# A nanobody against methylmalonyl-CoA epimerase

Target, methylmalonyl-CoA epimerase: MKINKVDHIGIAVKSIVKALPFYEEVLGLRCIGVETVEEQGVKVAFLAAGETKIELLEPLSEKSPVSMFIKKRGEGIHHLALGVESIEARLAELKEKGIQLIDETPRAGAGGASIAFLHPKSASGVLLELCEKKGGAFHAGN

Starting nanobody, numbered sequentially: QVQLVETGGGLVQPGGSLRLSCTASGFSKGLFVMTWYRQAPGKQRELVAVIDVFFGDTNYTDSVRGRFTISRDNTKNMVYLQMNSLKPEDTAVYYCNVDYSSSWGQGTQVTVSS

Predicted structure:
């Protein structure tokens, strides 16, 4: 098992418009984009933070799992994403070790990433995501 | 193509119990939520219970809270509805759903007769 980096931290917020000024104006982080991910029922604001990103996750509707998270748990850290180079191989390793997974095979994530979630029971209650960026996994200077 | 198969319905007396099961297959994306709905004759389909895939959090419509329990089996993409203390007003066709999709199964009839 090899983890290359913390790829991003997903933070559930009620409103990106209301939350973003703190991150941009008070903390000085740069918003590098906003994406609507219909499949996951969220709008995502990406904030650059060195080698990682903060992703603000706004629910598109009350049906979004992020809306349900906020209702039950409040705003806050929703998940932690760890960058890997071969997500299928990493999932096979975890499955062989008997680790409880949510996703036994990868799903599509924001920014064209291949992702998979581990069950929070496996990580002290933290929703961990494995994240592979196929187009961004390697850059040969350019 | 999502395929949904509901089972476990039947005829039961008031105060009785039933356990509904749903198998979901054929979805091209990872799941994030599974739901139960019901539709009584002449009424619109209404949400009954929801369970999130990530944390296992649940919510219920008020009329069933405390009587019905939604649960799931991660390894088989199955969702269950344990229905206790059944009342005549619970009579309906029950449908499961995934990710609030527009795909529906045949449903399973629950009849609570006085």
């Amino acid at each position: 098992m090899k983890i290359n980096k913390v790829d991003h931290i997903g933070i559930a917020v009620k409103s990106i418009v209301k939350a973003l000024p703190f991150y941009e104006e008070v903390l000085g982080l740069r918003c590098i984009g906003v994406e609507t991910v219909e499949e996951q029922g969220v709008k995502v604001a990406f904030l650059a933070a060195g080698e990682t990103k903060i992703e603000l996750l706004e629910p598109l509707s009350e049906k979004s799992p992020v809306s349900m998270f906020i209702k039950k748990r409040g705003e806050g850290i929703h998940h932690l994403a760890l960058g890997v180079e071969s997500i299928e191989a990493r999932l096979a390793e975890l499955k062989e070790k008997g680790i409880q997974l949510i996703d036994e095979t990868p799903r599509a994530g924001a920014g064209g990433a291949s992702i998979a979630f581990l069950h929070p029971k496996s990580a002290s209650g933290v929703l961990l995501e494995l994240c592979e960026k196929k187009g961004g996994a390697f850059h040969a200077g350019n | 193509q999502v395929q949904l198969v509901e089972t476990g319905g039947g005829l039961v007396q008031p105060g009785g119990s039933l356990r509904l099961s749903c198998t979901a297959s054929g979805f091209s994306k990872g799941l994030f939520v599974m739901t139960w709905y019901r539709q009584a004759p002449g009424k619109q389909r209404e949400l009954v219970a929801v369970i999130d895939v990530f944390f296992g959090d649940t919510n219920y419509t008020d009329s069933v809270r405390g009587r019905f329990t939604i649960s799931r089996d991660n390894t088989k993409n199955m969702v269950y509805l344990q229905m206790n203390s059944l009342k005549p007003e619970d009579t309906a066709v029950y449908y499961c759903n995934v990710d609030y999709s527009s795909s529906w199964g045949q449903g399973t009839q629950v009849t609570v007769s006085s």

All structures and binding effects here were computed rather than measured, and would need experimental confirmation.

## Aromatic side chains and their neighbours in the CDRs

The K29A, F55R variant was predicted to perform far worse than its parent, the starting design. Binder K29 in CDR1 had rested against target E39, and F55 in CDR2 had sat among target F69, R73, P120 and L127. The variant could not be placed reliably. Arginine probably suited that largely nonpolar patch poorly, especially beside R73, though neither replacement was tested alone.

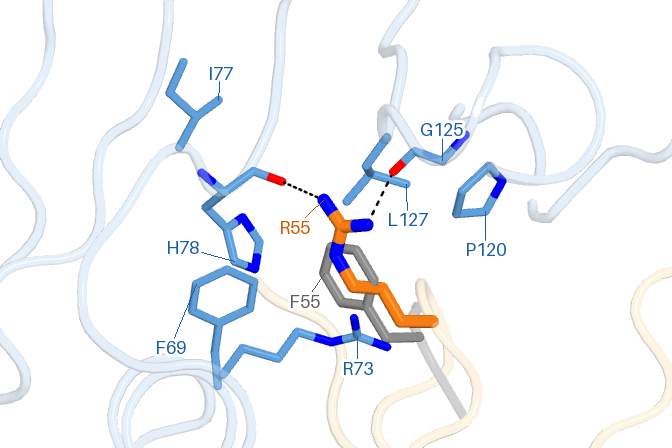
F55R near target F69, R73, P120 and L127, with the old side chain gray, the new one orange and target residues blue. Here and below, any dashes link polar atoms that lie close in one sampled model; the text follows the consensus of the predictions, so the two can differ.

The K29S, F32Y variant showed much poorer predicted binding. In the parent, these CDR1 residues had touched target E39 and P65, respectively. No dependable pose emerged afterwards, so contacts could not show which replacement was responsible.

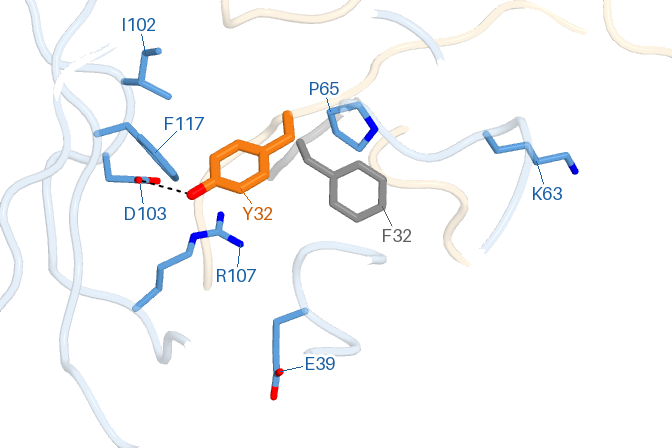
F32Y with target E39, P65, D103 and R107.

The computed effect of Y100L on binding was a large reduction. The CDR3 tyrosine had lain against target K63, and with leucine the binding mode became uncertain. A flat ring may have covered the lysine's hydrocarbon stem in a way that a shorter, branched side chain could not.

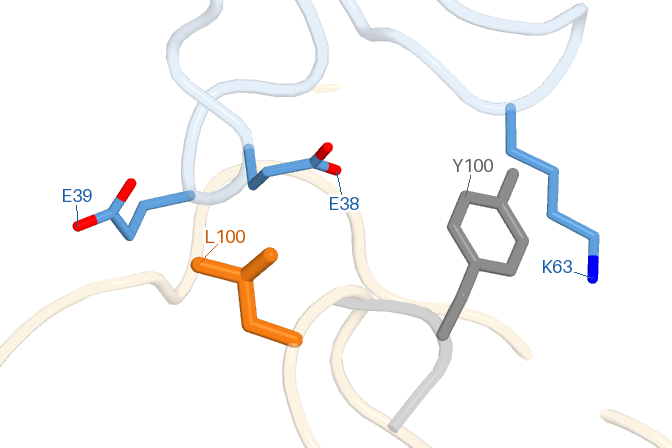
Y100L laid onto the parent's pose, beside target E38, E39 and K63.

With L31Y and V53L made together, binding was expected to be poorer. The backbone of binder L31 had hydrogen-bonded to target R107, while V53 had only grazed target I102. Both replacements added bulk, but without a trustworthy pose, crowding was only a guess. The starting design remained the parent.

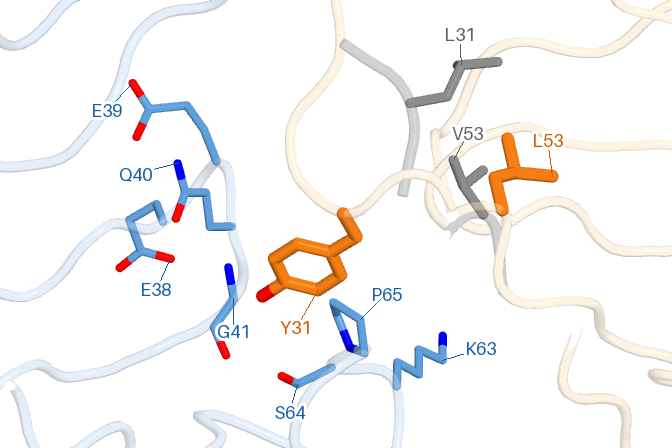
L31Y and V53L laid onto the parent's pose, with target E39, Q40, K63 and P65.

## CDR2 beside target M68

When D52E was introduced into the parent, predicted binding improved. This CDR2 residue lay against M68, in a target helix, both before and after. Glutamate kept the negative charge and added a methylene, which may have let it settle more comfortably against the methionine, although the unchanged contact did not itself explain the gain. E52 was carried forward.

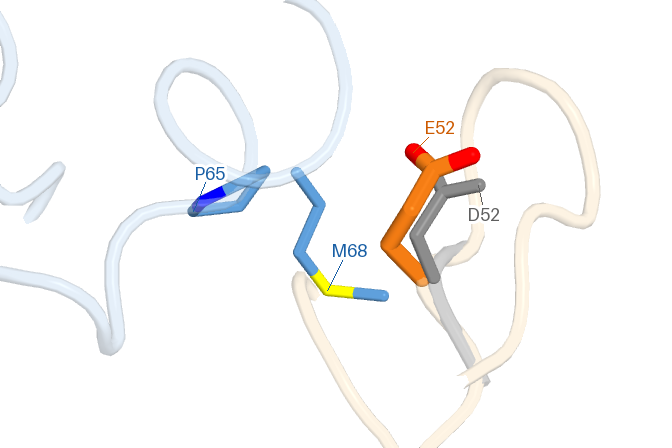
D52E beside target P65 and M68.

## CDR1 and CDR3 at target R107 and K63

The F32Y, Y100F variant was modelled as a stronger binder than the parent. Binder F32, which in this parent touched target Q40 and R107, gave way to a tyrosine that met I102, D103, R107 and F117 and hydrogen-bonded to D103 and R107. A ring tipped with a hydroxyl plausibly suited this mix of nonpolar and charged groups. Binder F100 kept target K63 and also reached E39, Q40 and G41.

Elsewhere, binder K29 met target R107, and framework residues Y37 and L47 engaged target K63, the former through a hydrogen bond. Binder L31 lost its backbone bond to target R107, and D57 its contact with target K72. Both replacements were kept, though neither could be credited alone. F32Y had fared badly alongside K29S in the starting design, so the accompanying residues apparently mattered.

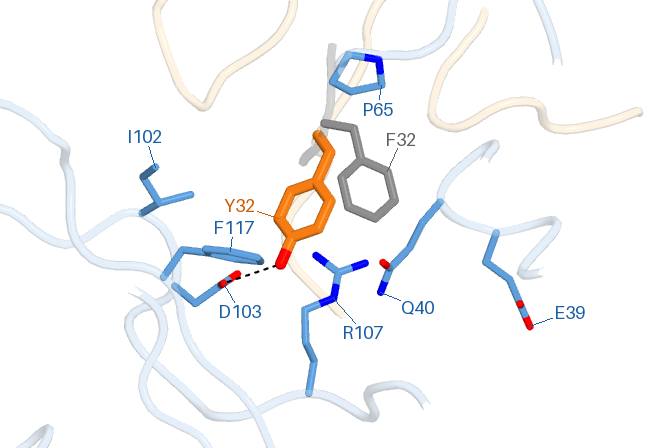
F32Y among target Q40, I102, D103, R107 and F117.

## The basic stretch K71 to R73 and the loop at target I102

Against the target, the D57M variant was predicted to perform far worse than the parent. Binder D57 had formed a salt bridge with target R73, and the variant had no reliable pose. Uncharged methionine could not replace that pairing, which suggested that the carboxylate mattered here.

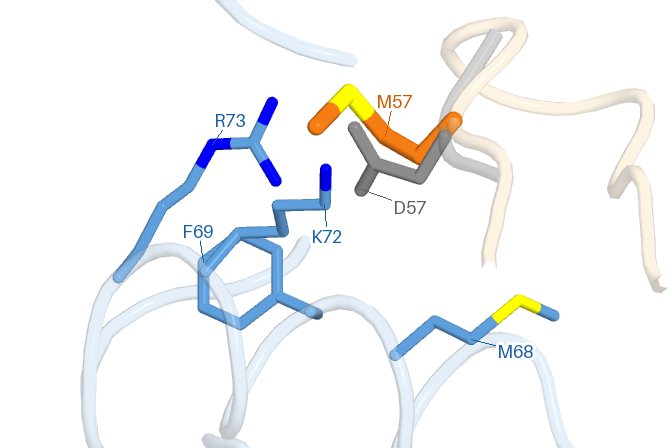
D57M laid onto the parent's pose, near target M68, F69, K72 and R73.

The G30T, D57F variant showed much poorer computed binding. The backbone of binder G30 had hydrogen-bonded to target R107, and D57 had paired with target R73. The new complex was too uncertain to interpret, but after D57M, loss of the acid was the likelier cause.

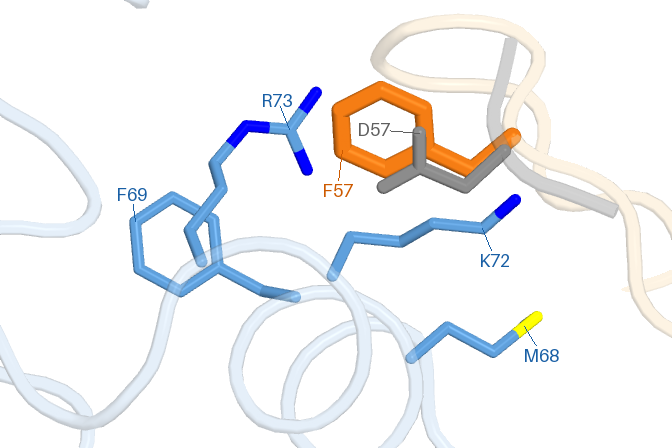
D57F laid onto the parent's pose, near target M68, F69, K72 and R73.

The predicted effect of G30T with N59D was an improvement. Binder T30 retained the backbone bond to target R107, and also leaned against target I102 and hydrogen-bonded to its backbone. Binder V53 closed up against I102 as well. Where N59 had scarcely reached target K71, D59 formed a salt bridge, giving this basic stretch another acidic partner. Either replacement could have contributed, and both entered the parent. The result also pointed to D57F as the liability in the preceding variant.

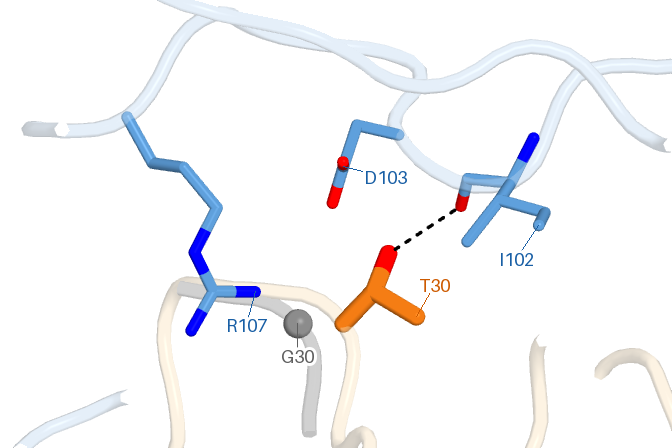
G30T beside target I102, D103 and R107.

With K29P and T30G, binding was expected to be poorer. Binder K29 had formed a salt bridge with target E39 while lying against the like-charged R107, and proline kept only the R107 contact. Glycine preserved the backbone bond to R107 but gave up threonine's hold on target I102, from which binder V53 also withdrew. Losses at either position may have outweighed any relief from charge repulsion.

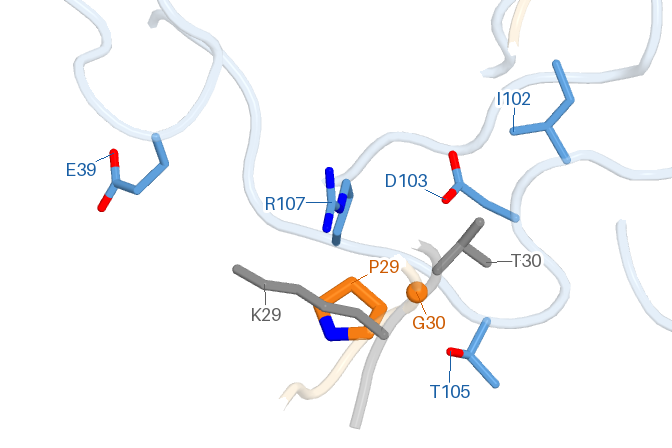
T30G and K29P near target E39, I102, D103 and R107.

## CDR3 at the target K63 loop

When F100W was introduced, predicted binding was left essentially unchanged. The larger ring still touched target Q40, G41 and K63, exchanging E39 for S64, and binder K29 no longer held its charge close to target R107. Taken with Y100L, this suggested that an aromatic face mattered more than its exact size. The parent kept F100.

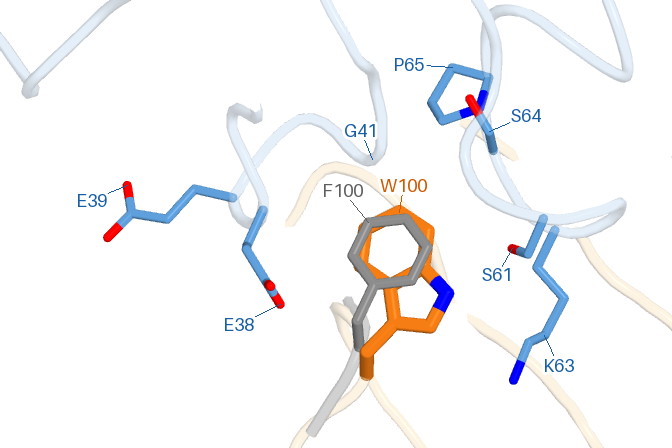
F100W with target E39, G41, K63 and S64.

## The nonpolar surface around target P65 and L127

The F54M, D59Y variant was modelled as a far weaker binder than the parent. Binder F54 had spanned target P65, I102, F117 and L127, whereas methionine reached only F117 and L127. Y59 lay against target M68 in place of the K71 salt bridge. Binder K29 and Y32 gained packing with target E39 and P65, respectively, but Y37 lost its bond to K63, E52 left P65 and V53 left I102. Poorer nonpolar coverage and the missing charge pair were both plausible causes.

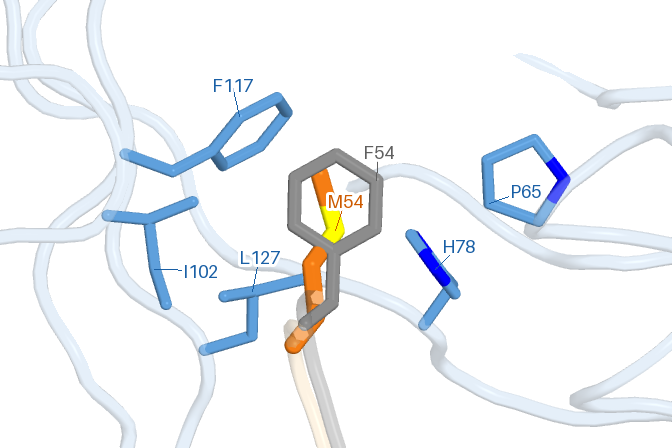
F54M among target P65, H78, I102, F117 and L127.

The V33W, D59V variant was predicted to perform far worse than the parent. Binder V33 had touched target P65; tryptophan added K63 and M68 and a hydrogen bond to the K63 backbone. However, the pose shifted, K29 moved off target R107, and T30 lost its bond to the target I102 backbone. V59 traded the K71 salt bridge for contact with target M68. The bulky indole may have displaced the binder, but its effect could not be separated from losing the acid.

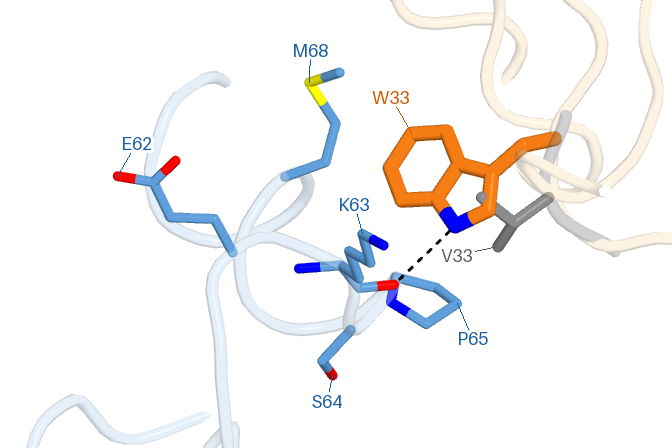
V33W beside target K63, P65 and M68.

The T30W, F55D variant showed much poorer predicted binding. Binder T30 had engaged target I102 and R107, and F55 had covered target F69, R73, P120 and L127. No credible pose was found afterwards. Tryptophan may have been too large, and aspartate, like arginine earlier, probably put charge where a nonpolar ring fitted better.

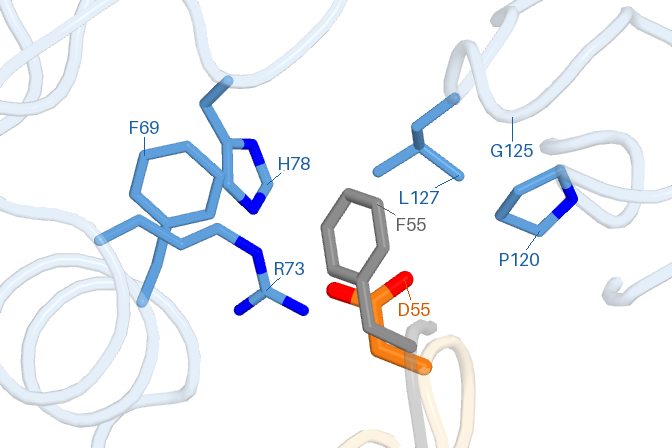
F55D laid onto the parent's pose, near target F69, R73, P120 and L127.

## CDR1 at target D103

The computed effect of Y32Q on binding was a large reduction. Binder Y32 had contacted target Q40, D103, R107 and F117, with hydrogen bonds to D103 and R107. Glutamine merely touched R107, and binder V53 lost target I102. Polarity alone seemed insufficient: the ring probably both filled the space and held the hydroxyl in position.

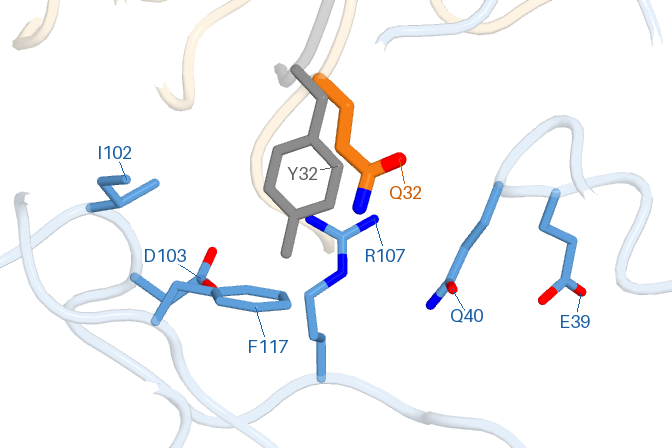
Y32Q among target Q40, D103, R107 and F117.

## The interface as a whole

The best design carried G30T, F32Y, D52E, N59D and Y100F. It had a confidently modelled interface and was predicted to bind far better than the start.

Final sequence: QVQLVETGGGLVQPGGSLRLSCTASGFSKTLYVMTWYRQAPGKQRELVAVIEVFFGDTDYTDSVRGRFTISRDNTKNMVYLQMNSLKPEDTAVYYCNVDFSSSWGQGTQVTVSS

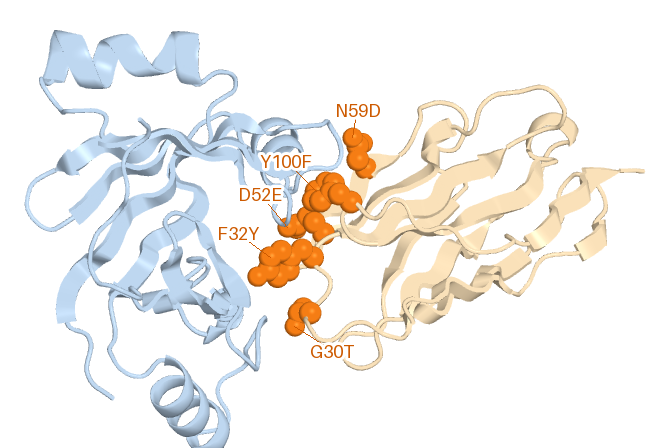
The final complex, with the target pale blue, the binder pale orange and side chains that differ from the start as orange spheres.

The predictions favored aromatic rings across the binder's CDRs: tyrosine at 32 to bond with target D103 and R107, phenylalanines at 54 and 55 over the nonpolar surface around target F69, F117 and L127, and phenylalanine or tryptophan at 100 against target K63. They also favored an acidic CDR2, with E52 against target M68, and D57 and D59 paired with target R73 and K71. In CDR1, the preferred design used K29 to reach target E39 and the small, polar T30 to hold the target I102 backbone.

Single replacements supported the preferences at 32, 52, 57 and 100, while the rest were inferred from pairs. On that evidence, the predictions argued against removing the rings, placing charge at 55, swapping the acids at 57 or 59 for hydrophobic residues, or putting tryptophan at 30 or 33.